# Substitutions in a minibinder against the PH domain of phospholipase C delta-3

A surface crowded with arginines and lysines poses an awkward chemical problem: the side chains are long, mobile and well hydrated, and a binder has to compensate for the water it displaces. The site here, on the PH domain of human 1-phosphatidylinositol 4,5-bisphosphate phosphodiesterase delta-3, was such a surface, built mostly from loops and strands.

Target sequence: RAMLRGSRLRKIRSRTWHKERLYRLQEDGLSVWFQRRIPRAPSQHIFFVQHIEAVREGHQSEGLRRFGGAFAPARCLTIAFKGRRKNLDLAAPTAEEAQRWVRGLTKLRA

Starting minibinder, 64 residues: MSRSEEMLVDFLSEVRKDPDLSPELVRAAERSAALIRRLSPFFPSDEARVEAVSLLFEYFLDPH

Modelled complex:
């Protein structure tokens, strides 16, 4: 699947800092690995599908509404996590790739 | 205002409002930003300073 090969998604964190990173669904379908610029412990390079509360397409988070204006809504998605963990706001290179992640993660978390 | 300074202002704003950062980590982030400012003449360009500030975002504000 395309998510297993990985996607270069742009993480949108603040007004000035938007950083492209590789995100790759792991082969077990249970976690997503992501590239960090500063190497960390292996557990800090993944997030678990079971911790996802929702995956939303478009400018559906405060972060994307505030900082995502350079990116068409169809290219954007938000991964909301259970508990108090911050949302992950992302822009894909294309709307098709964004939709692939939205649909894939929504199916896997269900 | 230079690009690196704009980013430092943004970084400090984000650090100070982040509920997940301990007061100790906020102080460390502020000291790191101050260090970049003090070292400004030793950077070969503003682009190099921008890269240093990007590392602050990576280190302090990037849980995933």
């Amino acid at each position: 699947r395309a998510m297993l090969r990985g996607s270069r998604l742009r993480k949108i964190r603040s007004r000035t800092w938007h950083k492209e990173r590789l995100y790759r669904l792991q082969e077990d379908g249970l976690s997503v690995w992501f590239q960090r610029r500063i190497p960390r412990a292996p557990s800090q390079h993944i997030f678990f599908v079971q911790h996802i509360e929702a995956v939303r397409e478009g400018h559906q988070s405060e972060g994307l509404r505030r900082f995502g204006g350079a990116f068409a809504p169809a290219r954007c998605l938000t991964i909301a996590f259970k508990g108090r963990r911050k949302n992950l706001d992302l822009a894909a290179p294309t709307a098709e790739e964004a939709q692939r992640w939205v649909r894939g993660l929504t199916k896997l978390r269900a | 205002m230079s690009r690196s300074e704009e980013m430092l202002v943004d970084f400090l704003s984000e650090v100070r409002k982040d509920p997940d950062l301990s007061p100790e980590l906020v102080r460390a982030a502020e000291r790191s930003a101050a260090l970049i400012r003090r070292l400004s003449p030793f950077f070969p360009s503003d682009e190099a300073r921008v890269e240093a500030v990007s590392l602050l975002f990576e280190y302090f504000l990037d849980p995933h």

Each trial made one substitution in the parent sequence, meaning the best design up to that point. All structures and outcomes came from a predictive model, and real binding may differ.

## Trial 1: glutamate 58 to tyrosine

Glu58, in the binder's third helix, formed a salt bridge with target Arg21 and lay against Trp17, Arg37 and Ile38. The predicted effect of tyrosine on binding was strongly negative. The variant could not be placed reliably on the target, so lost charge and added bulk were only plausible explanations.

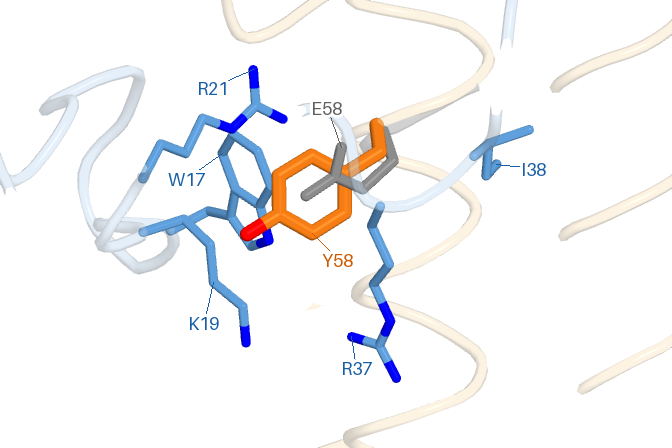
Glutamate 58 (gray) to tyrosine (orange), overlaid on the parent's pose, with target Trp17, Lys19, Arg21, Arg37 and Ile38 in blue. In every panel, a dashed line is a polar contact in that particular model; some don't hold up in repeat predictions, and the text doesn't count them.

## Trial 2: serine 54 to aspartate

One turn earlier, binder Ser54 only grazed target Trp17, Lys19 and Arg37. Against the target, the aspartate variant was predicted to perform far better than the parent sequence. Asp54 hydrogen-bonded to Trp17 and formed salt bridges with Lys19 and Arg37. Pairing these charges apparently outweighed some packing lost by binder Met7 and His64, and Asp54 was carried forward.

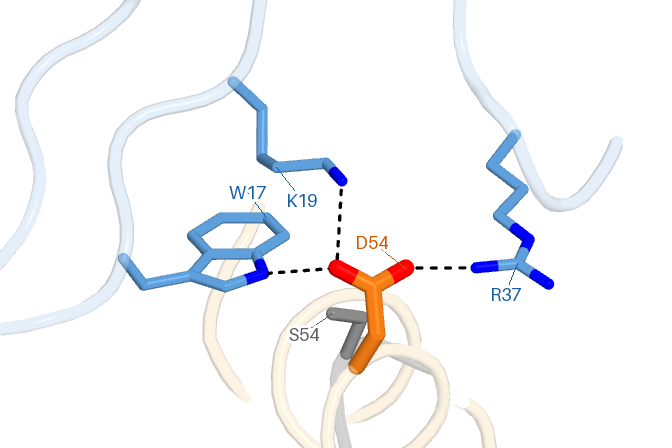
Serine 54 to aspartate, with target Trp17, Lys19 and Arg37.

## Trial 3: aspartate 54 to histidine

Histidine then replaced the new Asp54, which linked target Trp17, Lys19 and Arg37. The computed call was that binding went down. His54 kept the hydrogen bond to Trp17 and rested against Arg37, but the salt bridges disappeared, suggesting that charge was much of aspartate's advantage. Asp54 stayed.

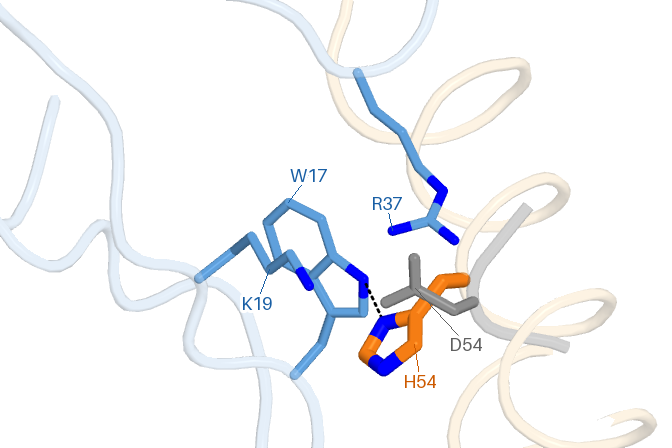
Aspartate 54 to histidine, with target Trp17, Lys19 and Arg37.

## Trial 4: aspartate 10 to tyrosine

In the binder's first helix, Asp10 hydrogen-bonded to a target loop through the Ser14 and Thr16 side chains and the backbone of Arg15 and Thr16. The modelled effect of tyrosine was strongly negative. No dependable arrangement of the complex emerged; a large ring probably could not substitute for a compact polar group against this loop.

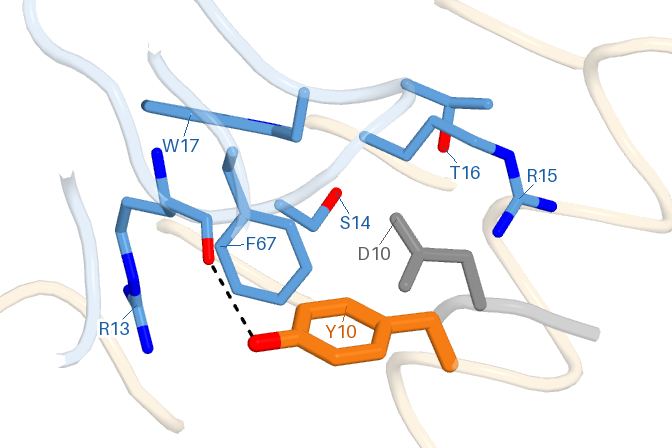
Aspartate 10 to tyrosine, with target Arg13 through Trp17 and Phe67.

## Trial 5: leucine 61 to serine

Leu61, in the binder's C-terminal tail, leaned on target Arg13 and hydrogen-bonded to it through the backbone. The serine variant performed worse than the parent sequence in the prediction. Ser61 added a side-chain hydrogen bond to Arg13, but binder Asp10 lost its hold on target Arg15, and binder Asp18 its bridge to target Lys86. Leucine may have helped position the surrounding interface.

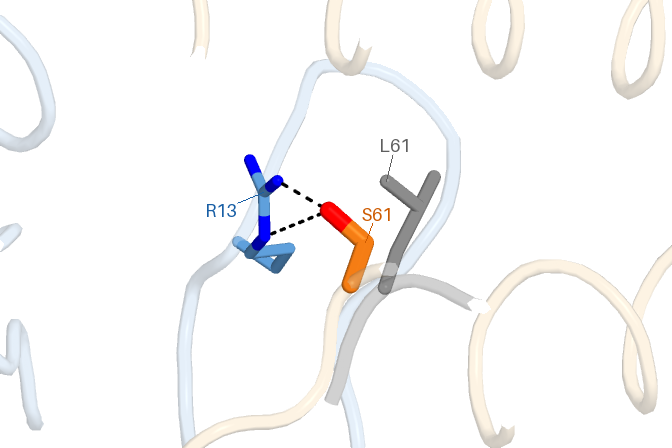
Leucine 61 to serine, with target Arg13.

## Trial 6: leucine 55 to isoleucine

Leu55, on the third helix, packed against target Arg37 and Ile38. With isoleucine, predicted binding was flat. Ile55 kept the Arg37 contact and lost Ile38, while binder Asp20 gained a salt bridge with target Arg84. Either these changes offset each other or the exact shape mattered little, and leucine was retained.

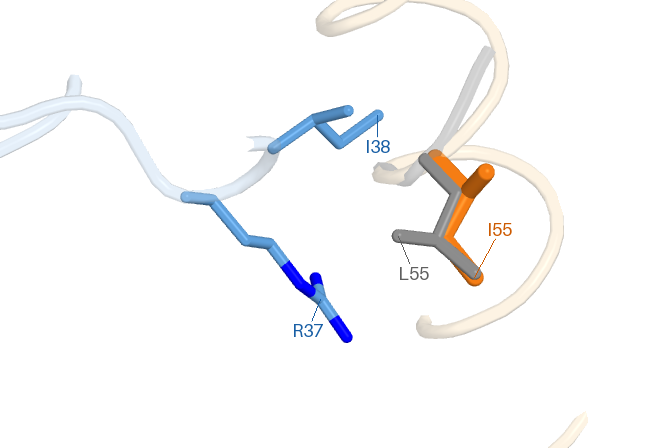
Leucine 55 to isoleucine, with target Arg37 and Ile38.

## Trial 7: phenylalanine 57 to leucine

Phe57, also on the third helix, rested against target Trp17. The expected effect of leucine on binding was strongly negative. Leu57 still touched Trp17, and binder Asp10 lost a hydrogen bond to the backbone of target Arg15. These contacts hardly explained so large a drop, although an aromatic face may fit the indole better than a branched chain.

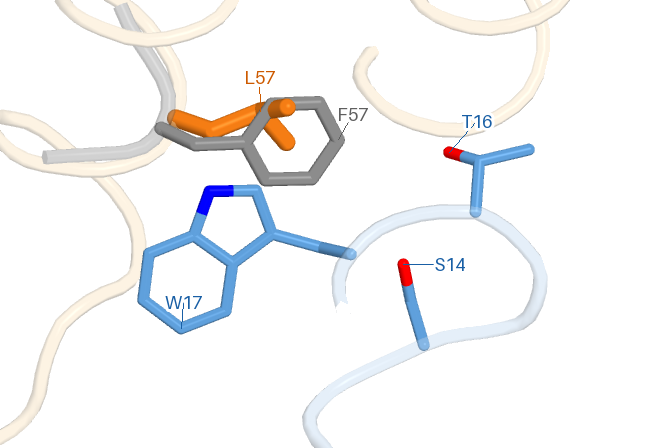
Phenylalanine 57 to leucine, with target Ser14, Thr16 and Trp17.

## Trial 8: histidine 64 to valine

The binder's terminal His64 touched target Phe34, and its backbone hydrogen-bonded to target Lys11. The valine variant was computed to perform worse than the parent sequence. Val64 kept those contacts and also reached target Phe47 and Leu88, but binder Asp18 and Asp20 lost their salt bridges with target Lys86. The extra hydrophobic contact seemingly did not repay that loss.

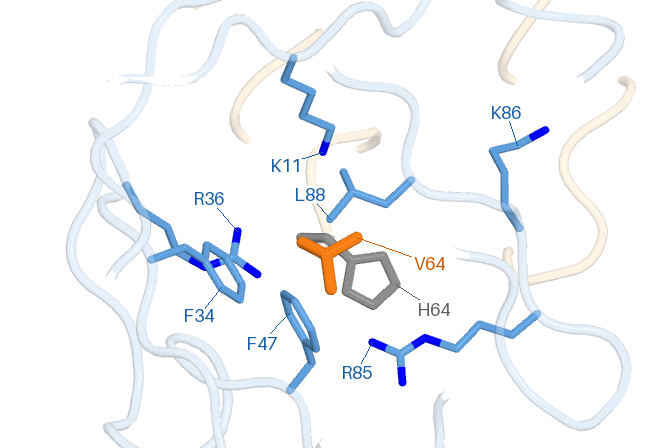
Histidine 64 to valine, with target residues including Lys11, Phe34, Phe47, Lys86 and Leu88.

## Trial 9: glutamate 51 to aspartate

Glu51, on the third helix, formed a salt bridge with target Arg37. For aspartate, the prediction was that binding went up. Asp51 made the same bridge, so the contacts offered no clear explanation; perhaps the shorter side chain gave up less freedom on pairing. Asp51 joined Asp54 in the parent sequence.

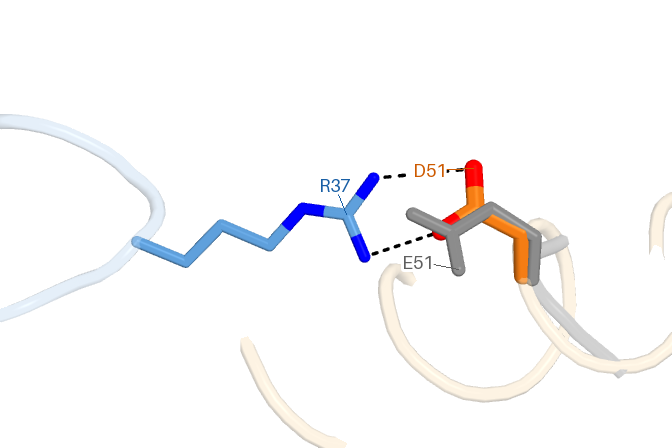
Glutamate 51 to aspartate, with target Arg37.

## Trial 10: phenylalanine 57 to tyrosine

This substitution added a hydroxyl to the binder ring that lay against target Trp17. Its predicted effect on binding was negative. Tyr57 kept that packing and gained hydrogen bonds to target Ser14 and Thr16. Both were already partners of binder Asp10, so the hydroxyl may have competed with it, or cost more to desolvate than it returned.

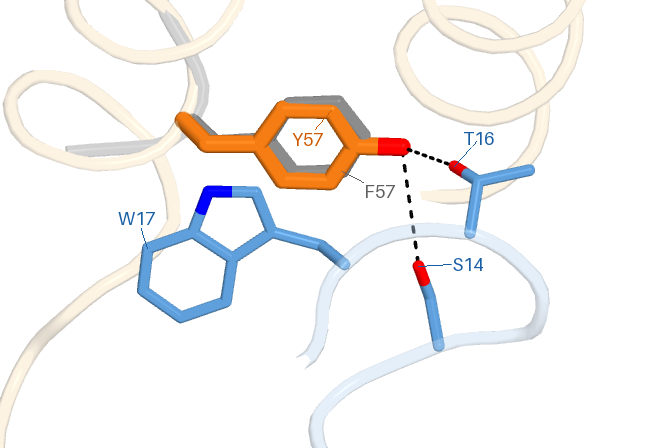
Phenylalanine 57 to tyrosine, with target Ser14, Thr16 and Trp17.

## Trial 11: proline 63 to glutamate

Pro63, in the tail, made a backbone hydrogen bond to target Arg36. In the model, the glutamate variant performed better than the parent sequence. Glu63 exchanged that bond for salt bridges with target Arg13 and Lys86, while neighbouring His64 gained contacts with target Tyr23, Lys86 and Leu88. Both the new charge and a backbone freed from proline could have contributed. Glu63 was carried forward.

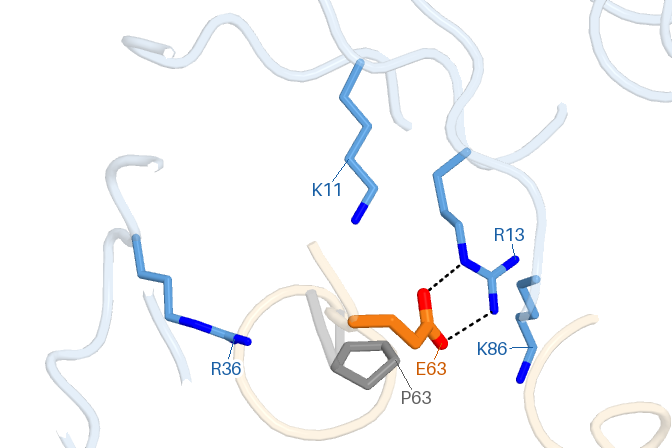
Proline 63 to glutamate, with target Lys11, Arg13, Arg36 and Lys86.

## Trial 12: aspartate 62 to asparagine

Next door in the tail, Asp62 formed salt bridges with target Lys11, Arg21 and Arg36. Computed binding stayed flat with asparagine. Asn62 hydrogen-bonded to Lys11, kept a backbone bond to Arg36 and packed against target Trp17 and Arg21. These neutral contacts apparently made up for the charge, but the parent kept Asp62.

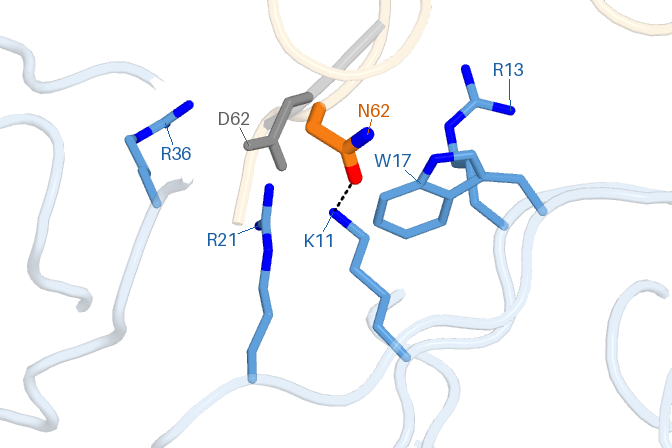
Aspartate 62 to asparagine, with target Lys11, Arg13, Trp17, Arg21 and Arg36.

## Trial 13: aspartate 10 to asparagine

The same exchange was made at binder Asp10, which hydrogen-bonded to target Ser14 and Thr16 and lay against Arg15. The modelled effect on binding was negative. Asn10 made the same contacts, leaving the cause unclear. A carboxylate may accept stronger hydrogen bonds here and benefit from the loop's arginines.

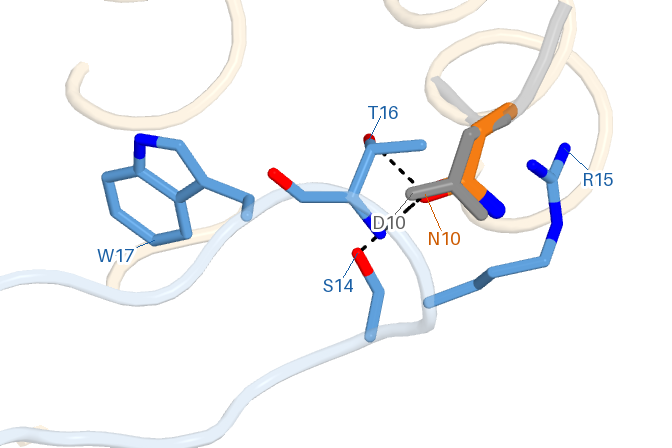
Aspartate 10 to asparagine, with target Ser14, Arg15, Thr16 and Trp17.

## Trial 14: glutamate 14 to glutamine

Glu14, on the binder's first helix, paired with target Arg13 and touched Ser14. The glutamine variant was predicted to perform on par with the parent sequence and was not adopted. Gln14 still touched Ser14 and hydrogen-bonded to Arg13, which seemed an adequate replacement for the salt bridge.

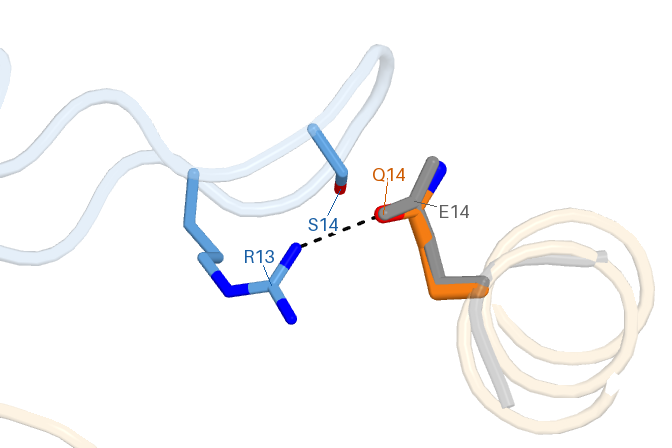
Glutamate 14 to glutamine, with target Arg13 and Ser14.

## Trial 15: histidine 64 to tyrosine

Binder His64 now sat against target Phe34, Phe81 and Leu88, with hydrogen bonds to Tyr23 and the Lys86 backbone. The call for tyrosine was that predicted binding held level. Tyr64 preserved these contacts and added packing on Lys86, suggesting that either ring suited the patch. Histidine remained.

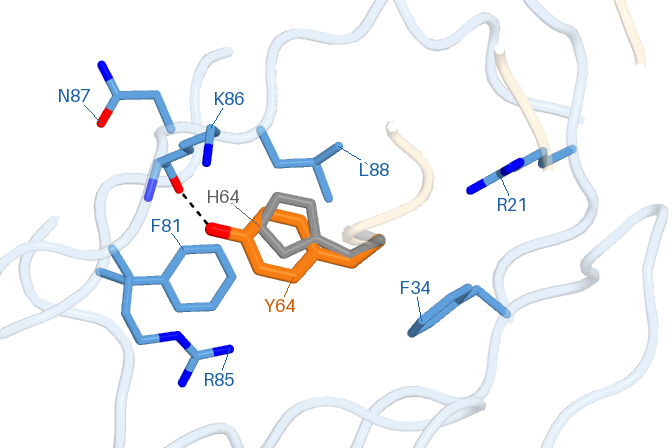
Histidine 64 to tyrosine, with target residues including Phe34, Phe81, Lys86 and Leu88.

## Trial 16: aspartate 10 to leucine

Leucine put a similarly branched but nonpolar side chain where binder Asp10 bonded to target Ser14 and Thr16. The computed effect on binding was strongly negative. Leu10 merely brushed target Arg13 and Ser14, binder Glu6 lost target Arg15, and both Glu6 and Met7 left target Thr16. New contacts appeared elsewhere, suggesting that the binder had shifted without its polar anchor.

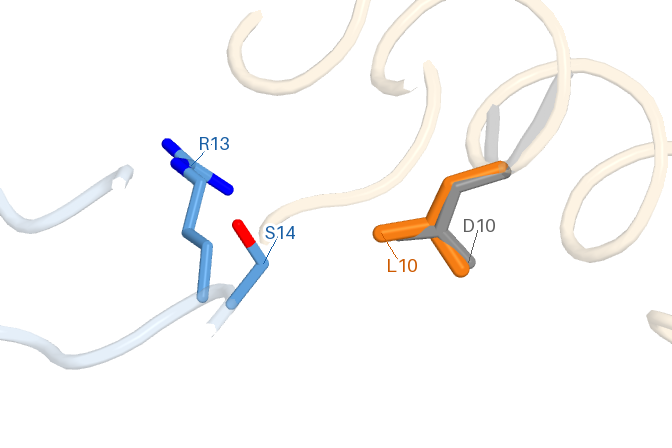
Aspartate 10 to leucine, with the parent overlaid on the variant's pose beside target Arg13 and Ser14.

## Trial 17: leucine 61 to glutamate

In this parent, the tail's Leu61 made only glancing contact with target Arg13 and Trp17. The glutamate variant performed worse in the prediction. Glu61 bridged to target Lys11, Arg21 and Arg36, but binder Glu14 and Asp18 lost their bridges to Arg13, and binder Asp20 its bridge to target Lys86. As with serine, local gains seemed to come at the expense of pairings elsewhere.

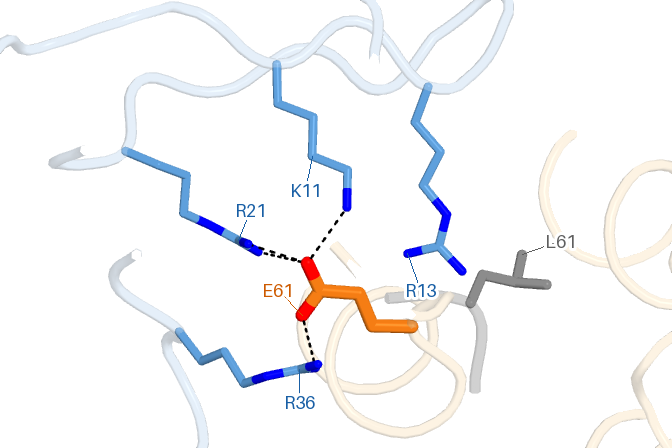
Leucine 61 to glutamate, with target Lys11, Arg13, Arg21 and Arg36.

## Trial 18: glutamate 58 to lysine

Binder Glu58 now bridged target Lys19 and Arg21 while still lying against Trp17, Arg37 and Ile38. With lysine, predicted binding was sharply down. The model found no trustworthy placement, plausibly because a positive charge now faced basic residues. Together with the tyrosine result, this pointed to a need for the acid.

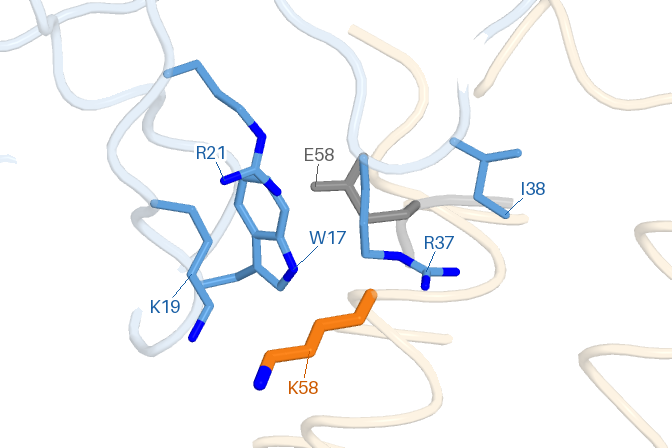
Glutamate 58 to lysine, with target Trp17, Lys19, Arg21, Arg37 and Ile38.

## Trial 19: phenylalanine 57 to leucine

Leucine was tried again for Phe57, which still lay on target Trp17, in a parent now carrying Asp51 and Glu63. The predicted effect on binding was strongly negative. Leu57 kept contact with Trp17, while binder Met7 lost target Thr16. The contacts again explained little, but the repeat supported a preference for the phenyl ring.

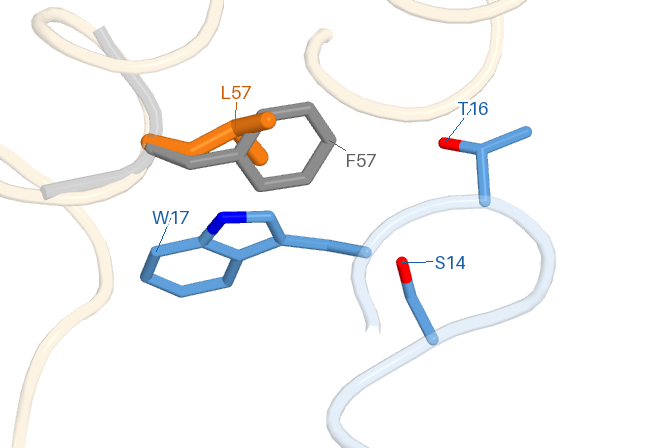
Phenylalanine 57 to leucine, with target Ser14, Thr16 and Trp17.

## Asp51, Asp54 and Glu63 together

The best design had this sequence: MSRSEEMLVDFLSEVRKDPDLSPELVRAAERSAALIRRLSPFFPSDEARVDAVDLLFEYFLDEH

It combined serine 54 to aspartate, glutamate 51 to aspartate and proline 63 to glutamate. It was predicted to bind far better than the starting design, with a confidently modelled interface.

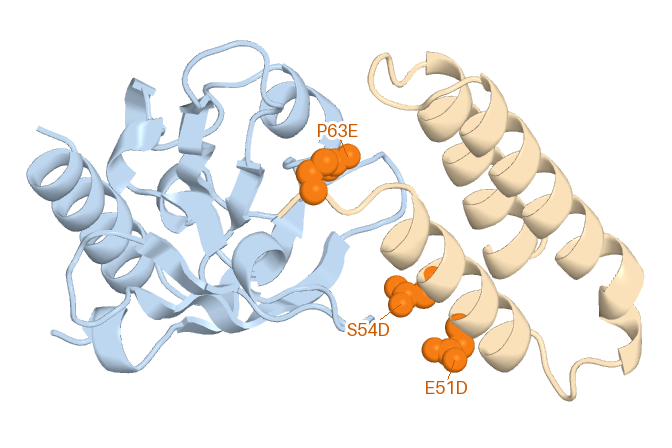
The final complex, with the target pale blue, the binder pale orange and the substituted side chains Asp51, Asp54 and Glu63 as orange spheres.

The predictions favored acids in particular places on the binder: Asp10 against the target's Ser14 to Thr16 loop; Asp51, Asp54 and Glu58 along the helix facing target Lys19, Arg21 and Arg37; and Glu63 beside target Arg13 and Lys86. They also favored Phe57 against target Trp17, leucine at binder position 61, and histidine or tyrosine at 64. Amides were tolerated at binder positions 14 and 62, as was isoleucine at 55.

They argued against removing the charge at binder positions 10, 54 or 58, replacing Phe57 with leucine or tyrosine, placing serine or glutamate at 61, and ending the chain in valine. Even on this basic surface, an added salt bridge was not favored when established ones were lost along with it.